# Design review: a minibinder against an archaeal EVE domain-containing protein

The target is an EVE domain-containing protein from a Nitrososphaerota archaeon, and the sequence used may cover only one domain of it. The site combines a surface of β-strands, including an edge open to backbone pairing, with neighbouring helices and loops rich in arginine.

Target sequence: MRRTDRFRLGWILVHSPKCADPKVSIADELRSRARKPNPIWHWRLANPMKEGGPYSVLFAYKGKVFANAVAWVTRDVREDMKRRGFLFAFRLTAVGFPRRPVSLLELNLGRRARRHHSLIRLDEETLKKYHELGS

Starting binder, 85 residues: MNKEERRLLKVHLLFILGPGTFEVIINKIEFIKEMLMALYGDKSEEEIDKEVEKLVKKYGEENLDKILEDLKKEIEKDLEKEEKQ

All structures and binding effects described here come from computation and still await testing in the laboratory.

In the starting model, the binder's strand pairs with the target backbone at Val95 and Phe97. Its first helix rests against target Phe7, Val70 and Ala94, while its second helix meets target Trp72, Arg91 and Thr93. All substitutions are in the binder.

## 1. p.Val24Phe and p.Phe31Leu

Together, p.Val24Phe and p.Phe31Leu leave the modelled interaction about as strong as at the start. On the strand, phenylalanine settles against target Gly96, which valine only grazes. In the second helix, leucine gives up most of the ring's packing on target Thr93 and Ala94, and the pose shifts. Gain and loss may cancel, and neither substitution is kept.

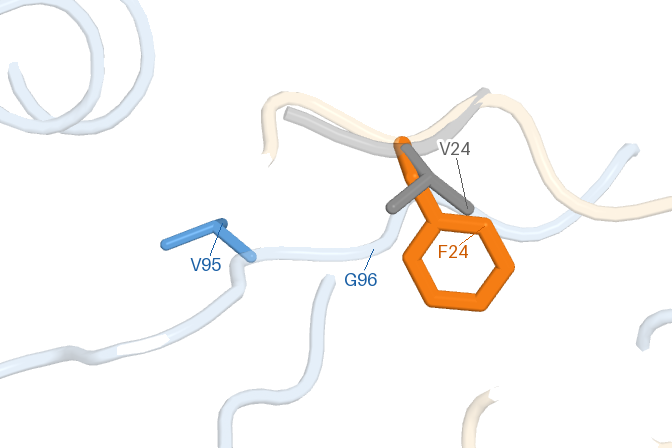
The p.Val24Phe substitution beside target Val95 and Gly96, with the old side chain gray, the new one orange and target residues blue. Only one of the repeated predictions is pictured each time, with dashes for its possible hydrogen bonds; some don't hold up in repeat predictions, and the text doesn't count them.

## 2. p.Met37Lys

With p.Met37Lys, predicted binding is essentially unchanged. This second-helix methionine has no stable target contact in the starting model. Lysine brings a positive charge near target Arg91, apparently at little cost, and the starting design stays.

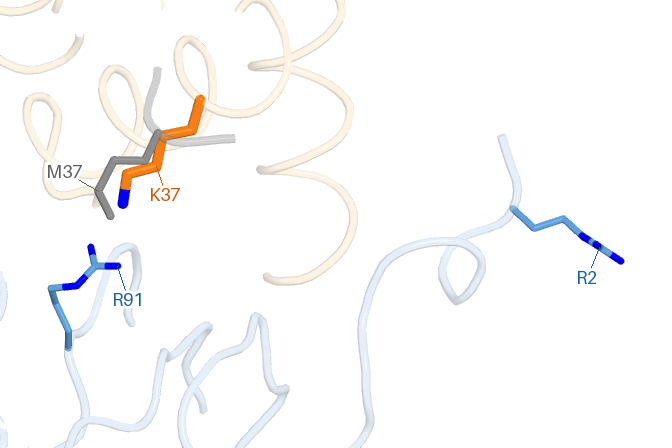
The p.Met37Lys substitution with target Arg2 and Arg91.

## 3. p.Ile25Ser and p.Leu39Lys

The modelled interaction gets far weaker with p.Ile25Ser and p.Leu39Lys, and the binder can no longer be placed reliably. Binder Ile25 lies against target Arg31, Ala34 and Arg35 while its backbone pairs with target Val95, whereas binder Leu39 merely brushes target Met1. Small, polar serine offers less packing and less strand preference, making it the likelier cause, although the substitutions are not separated here.

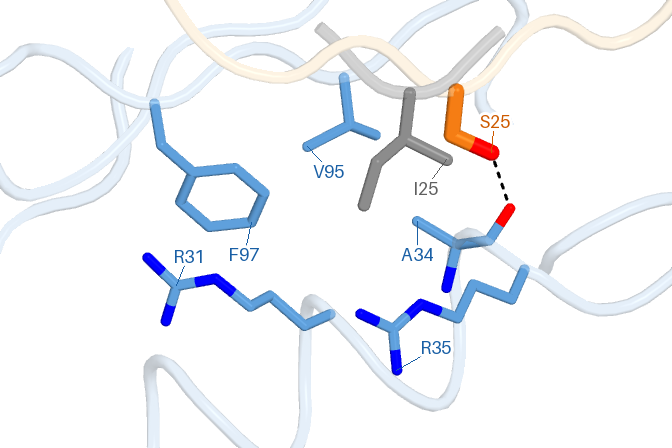
The p.Ile25Ser site with target Arg31, Ala34, Arg35, Val95 and Phe97.

## 4. p.Val11Arg and p.Phe15Met

Combining p.Val11Arg with p.Phe15Met makes the modelled interaction much stronger, giving the best design so far. Both lie in the first helix. Valine has no lasting contact, but the longer arginine donates a hydrogen bond to the backbone of target Asp5. Methionine preserves phenylalanine's packing on target Phe7 and Val70. The added bond may help, but credit belongs to the pair, and both carry forward.

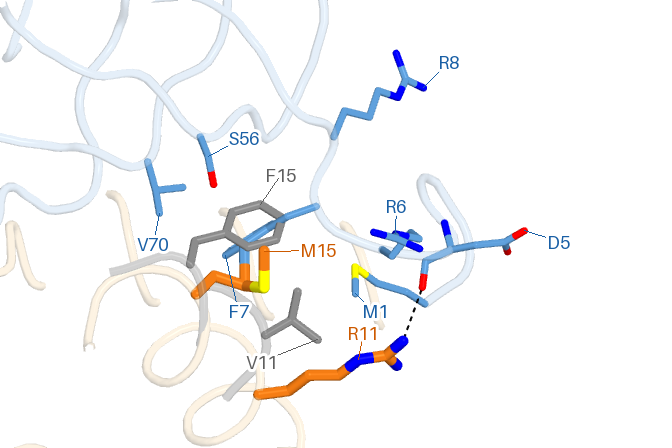
The p.Val11Arg and p.Phe15Met substitutions with target residues including Asp5, Phe7 and Val70.

## 5. p.Ile26Leu

The p.Ile26Leu substitution weakens the modelled interaction. Leucine packs against target Ala94, where isoleucine only skims target Thr93 and Ala94, but binder Glu34 loses its hydrogen bond to target Thr93. The β-branched isoleucine may support the strand better, and it stays.

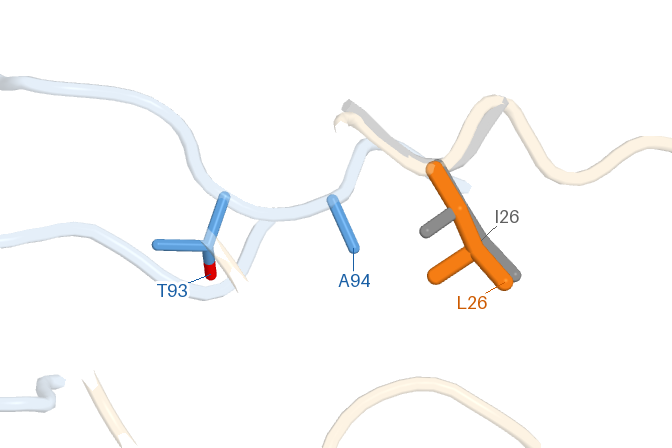
The p.Ile26Leu substitution beside target Thr93 and Ala94.

## 6. p.Leu39Asn

Predicted strength holds level with p.Leu39Asn, which is not adopted. Neither side chain engages the target consistently from this second-helix position, which probably explains why a polar replacement is tolerated.

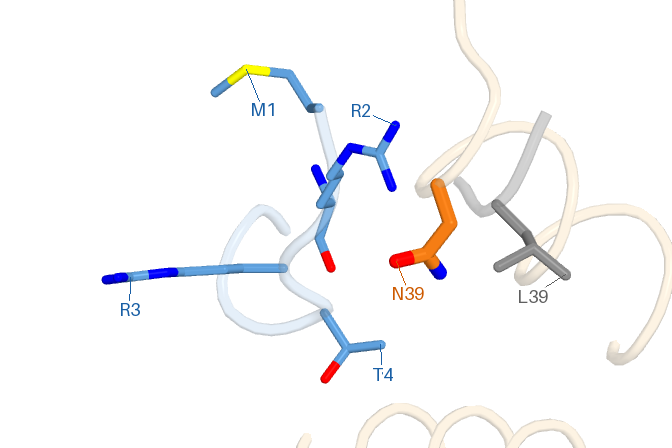
The p.Leu39Asn substitution with target Met1, Arg2, Arg3 and Thr4, the old binder overlaid on the new pose.

## 7. p.Lys33Asp

After p.Lys33Asp, the modelled interaction gets weaker. The second-helix lysine sits near the similarly charged target Arg91, so reversing its charge might seem helpful, yet aspartate finds no stable partner. The contacts do not explain the decline.

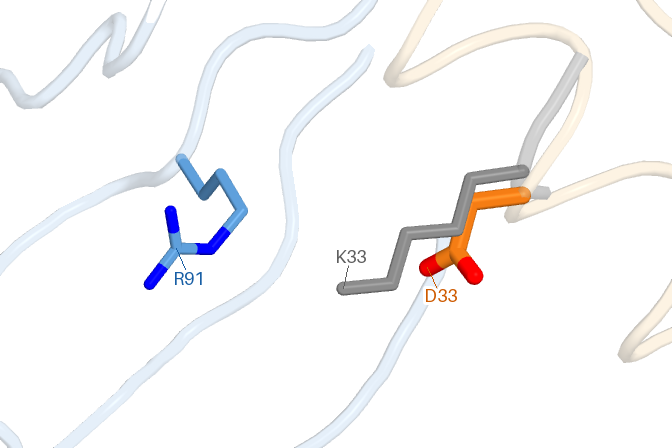
The p.Lys33Asp substitution with target Arg91.

## 8. p.Glu23Phe and p.Gly41Tyr

The variant carrying p.Glu23Phe and p.Gly41Tyr has a far weaker modelled interaction and no dependable bound arrangement. On the binder's strand, Glu23 forms a salt bridge with target Arg31 and pairs with the backbone of target Phe97. Phenylalanine cannot replace that charge, a plausible reason for the drop. However, tyrosine could also strain the loop at binder Gly41, which lightly touches target Arg2 and Arg3.

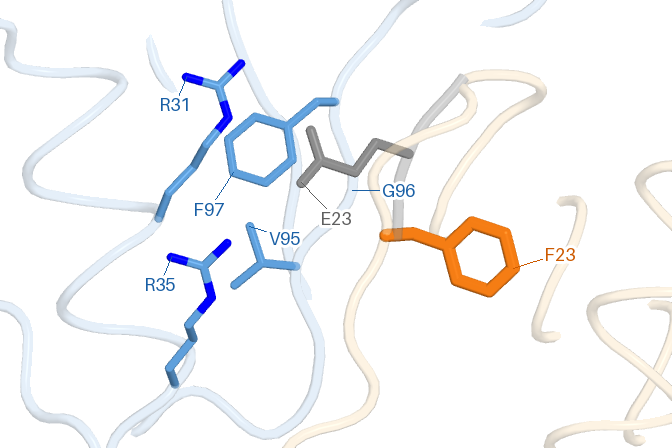
The p.Glu23Phe site with target Arg31, Arg35, Val95, Gly96 and Phe97.

## 9. p.Phe22Gly

The modelled interaction gets stronger with p.Phe22Gly, which joins the best design so far. Glycine gives up the ring's packing on target Pro98 and Arg99 but keeps the strand's backbone bond to target Phe97. The pose shifts, bringing binder Glu5 and Leu8 onto target Phe7 and binder Leu9 onto target Pro54, while binder Met15 leaves target Phe7. Removing the ring may let the first helix seat more favorably.

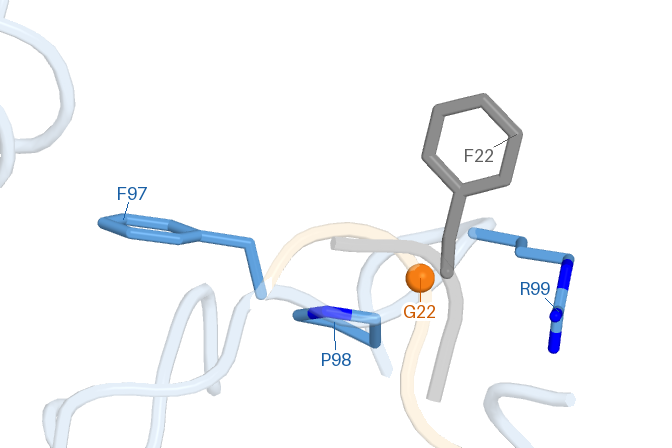
The p.Phe22Gly substitution beside target Phe97, Pro98 and Arg99.

## 10. p.His12Trp and p.Met15Gln

Pairing p.His12Trp with p.Met15Gln weakens the modelled interaction. Beforehand, binder His12 hydrogen-bonds to target Ser56 and touches target Leu9 and Leu127, while binder Met15 lies against target Leu127, Lys128 and His131. Afterwards, tryptophan meets target Pro54 and Trp72, and glutamine meets target Phe7 and Ser56. The first-helix contacts gained in variant 9 disappear, suggesting that the added bulk, the added polarity or both displace the helix.

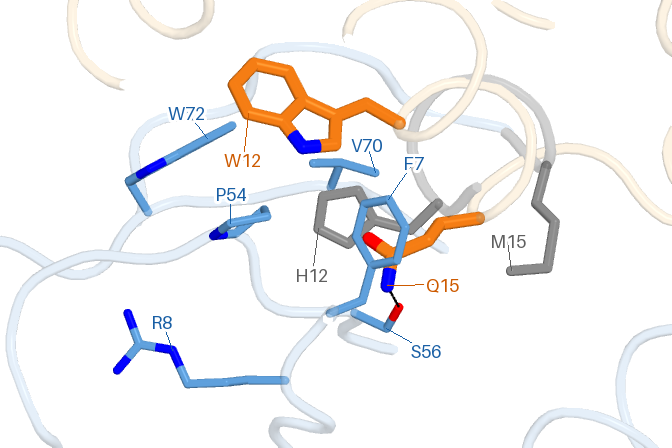
The p.His12Trp and p.Met15Gln substitutions with target Phe7, Pro54, Ser56 and Trp72, the old binder overlaid on the new pose.

## 11. p.Asn2Pro

Introducing p.Asn2Pro makes no appreciable difference to predicted binding. Asparagine, in the binder's N-terminal loop, has no regular target partner, and proline only just reaches target Asp5. The position appears peripheral, and asparagine is retained.

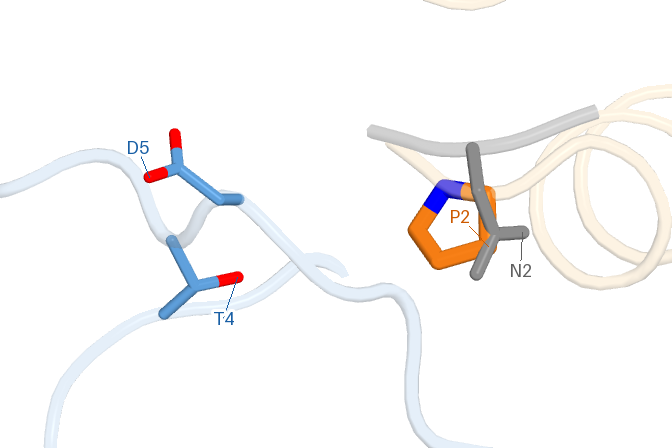
The p.Asn2Pro substitution near target Thr4 and Asp5.

## 12. p.Leu9Tyr

A much weaker modelled interaction follows p.Leu9Tyr. Tyrosine keeps leucine's contact with target Pro54 and adds target Phe7. Further along the first helix, however, binder Arg11 loses a salt bridge to target Glu124, and binder Leu13 leaves target Val70. The larger ring may disturb the fit of its neighbours, outweighing its own extra packing.

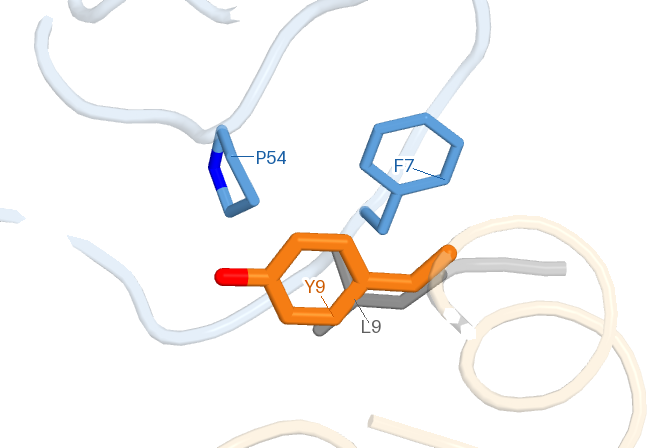
The p.Leu9Tyr substitution beside target Phe7 and Pro54.

## 13. p.Met15Phe

Restoring phenylalanine through p.Met15Phe strengthens the modelled interaction, and this becomes the best design so far. Methionine contacts target Leu127, Lys128 and His131; in a shifted pose, the ring nestles among target Asn68, Tyr130, His131 and Gly134. Binder Gly20 also gains a backbone bond to target Arg99. A broad aromatic face probably suits this patch, which differs from the surface that position 15 meets in variant 4.

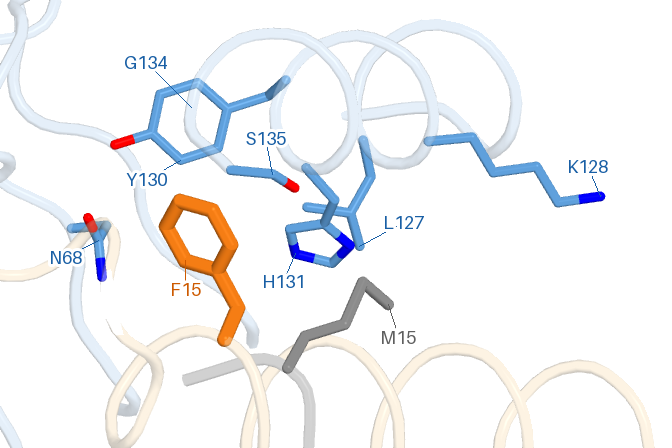
The p.Met15Phe substitution with target Asn68, Leu127, Lys128, Tyr130, His131 and Gly134.

## 14. p.Glu5Leu

With p.Glu5Leu, the modelled interaction gets far weaker. This first-helix glutamate makes only glancing contact with target Arg6, Phe7 and Arg8, and leucine makes none that lasts. Yet the pose changes, separating binder Leu9 from target Pro54 and binder Phe15 from target Tyr130. Longer-range attraction to the arginines may matter, since direct contacts hardly explain so large an effect.

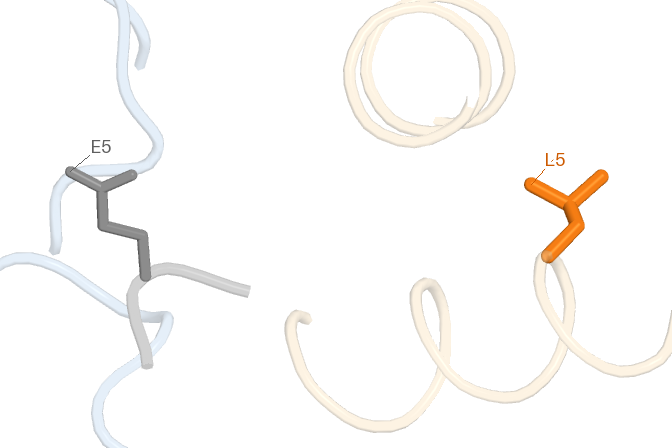
The p.Glu5Leu substitution, with the old binder overlaid on the new pose and no target residue near enough to draw.

## 15. p.Phe15Lys

The p.Phe15Lys substitution sharply weakens the modelled interaction. Lysine contacts target Phe7 instead of the patch around target Tyr130 and His131, and the repositioned binder loses the packing of its Leu9 and His12 on target Pro54 and Ser56. A flexible, charged chain seems a poor substitute for the ring, consistent with the decline in the variant containing glutamine here.

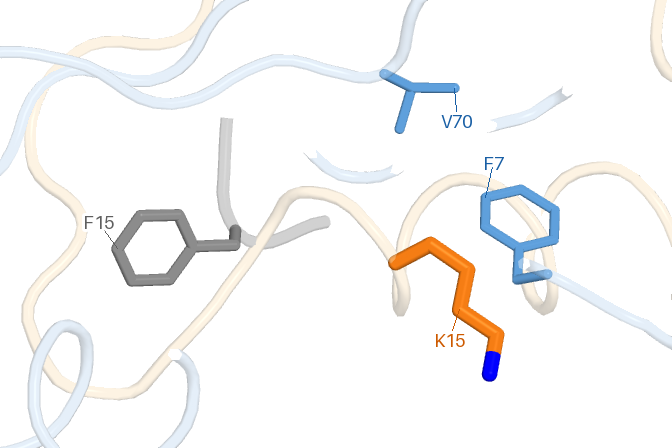
The p.Phe15Lys substitution with target Phe7 and Val70, the old binder overlaid on the new pose.

## 16. p.Glu30Asp and p.Glu34Asp

Applying p.Glu30Asp and p.Glu34Asp makes the modelled interaction much weaker. In the second helix, binder Asp30 keeps the salt bridge to target Arg91, and binder Asp34 keeps the hydrogen bonds to target Trp72 and Thr93. The pose moves, however, and binder Leu9, His12 and Phe15 lose packing. The shorter acids may hold their partners only by pulling the binder out of position, though their separate effects are unknown.

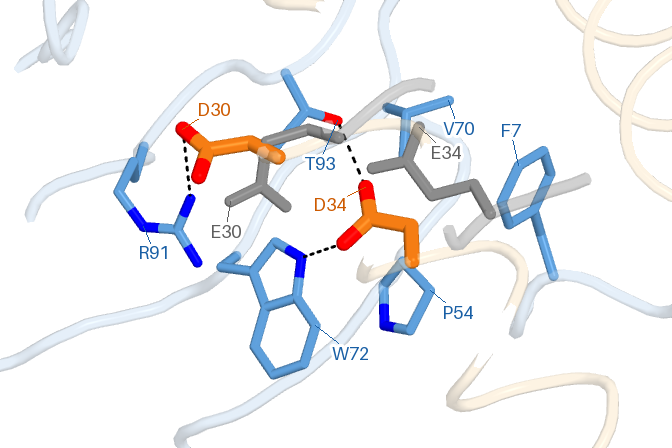
The p.Glu30Asp and p.Glu34Asp substitutions with target Phe7, Pro54, Val70, Trp72, Arg91 and Thr93.

## 17. p.Asn27Thr

The modelled interaction stays about the same with p.Asn27Thr, so the substitution is not carried forward. Both loop residues bond to target Thr93 backbone to backbone, which plausibly leaves some freedom in the side chain.

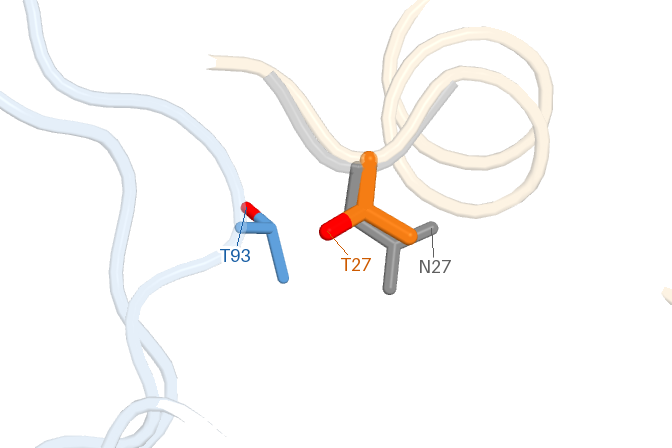
The p.Asn27Thr substitution beside target Thr93.

## 18. p.Phe31Met and p.Glu34Val

Predicted binding is little changed by p.Phe31Met and p.Glu34Val, and neither is retained. Methionine rests on target Thr93, whereas phenylalanine rests on target Ala94. Valine loses glutamate's hydrogen bonds but packs against target Pro54, Val70 and Trp72. Nonpolar contact, including new packing by binder Ile16 and Val24, may compensate.

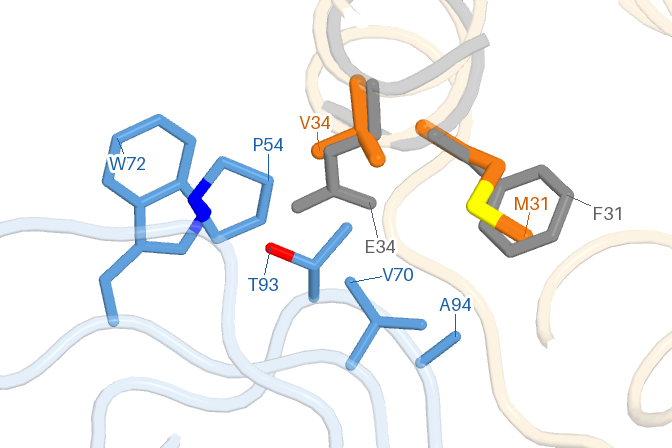
The p.Phe31Met and p.Glu34Val substitutions with target Pro54, Val70, Trp72, Thr93 and Ala94.

## The resulting design and what the target favors

The best design overall is variant 13, which differs from the start by p.Val11Arg and p.Phe22Gly. Its interface is predicted with confidence, and its modelled interaction is far stronger than that of the starting design.

Final sequence: MNKEERRLLKRHLLFILGPGTGEVIINKIEFIKEMLMALYGDKSEEEIDKEVEKLVKKYGEENLDKILEDLKKEIEKDLEKEEKQ

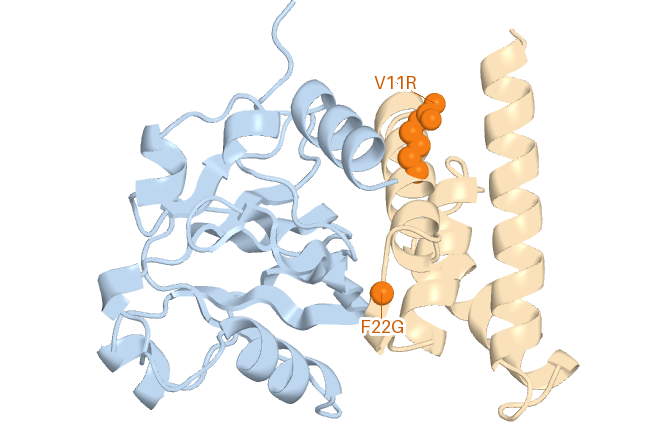
The whole final complex, with the target pale blue, the binder pale orange and side chains that differ from the start as orange spheres.

The predictions favor a binder strand paired with target Val95 and Phe97. Along it, they support glycine at position 22, glutamate at 23 facing target Arg31 and Arg35, and isoleucine at 25 and 26. The evidence for 23 and 25 comes from contacts and paired substitutions.

In the first helix, they favor phenylalanine at 15 against target Tyr130 and His131, leucine at 9 against target Pro54, glutamate at 5 and, less certainly, histidine at 12. Binder Arg11 is part of a large predicted gain, but it has no persistent contact in the final model, so its role is unresolved.

In the second helix, the models support glutamate at 30 reaching target Arg91 and lysine over aspartate at 33. Position 34 accepts glutamate or, alongside binder Met31, valine. Positions 2, 27 and 39 tolerate the single substitutions tried.

The predictions argue against tyrosine at 9, leucine at 5, polar or charged replacements at 15, stripping the strand of its charge or packing at 23 and 25, and shortening the acids at 30 and 34 together. Several variants with weaker predicted binding keep or add local contacts while the first helix loses its own, so each substitution is best judged across the whole interface.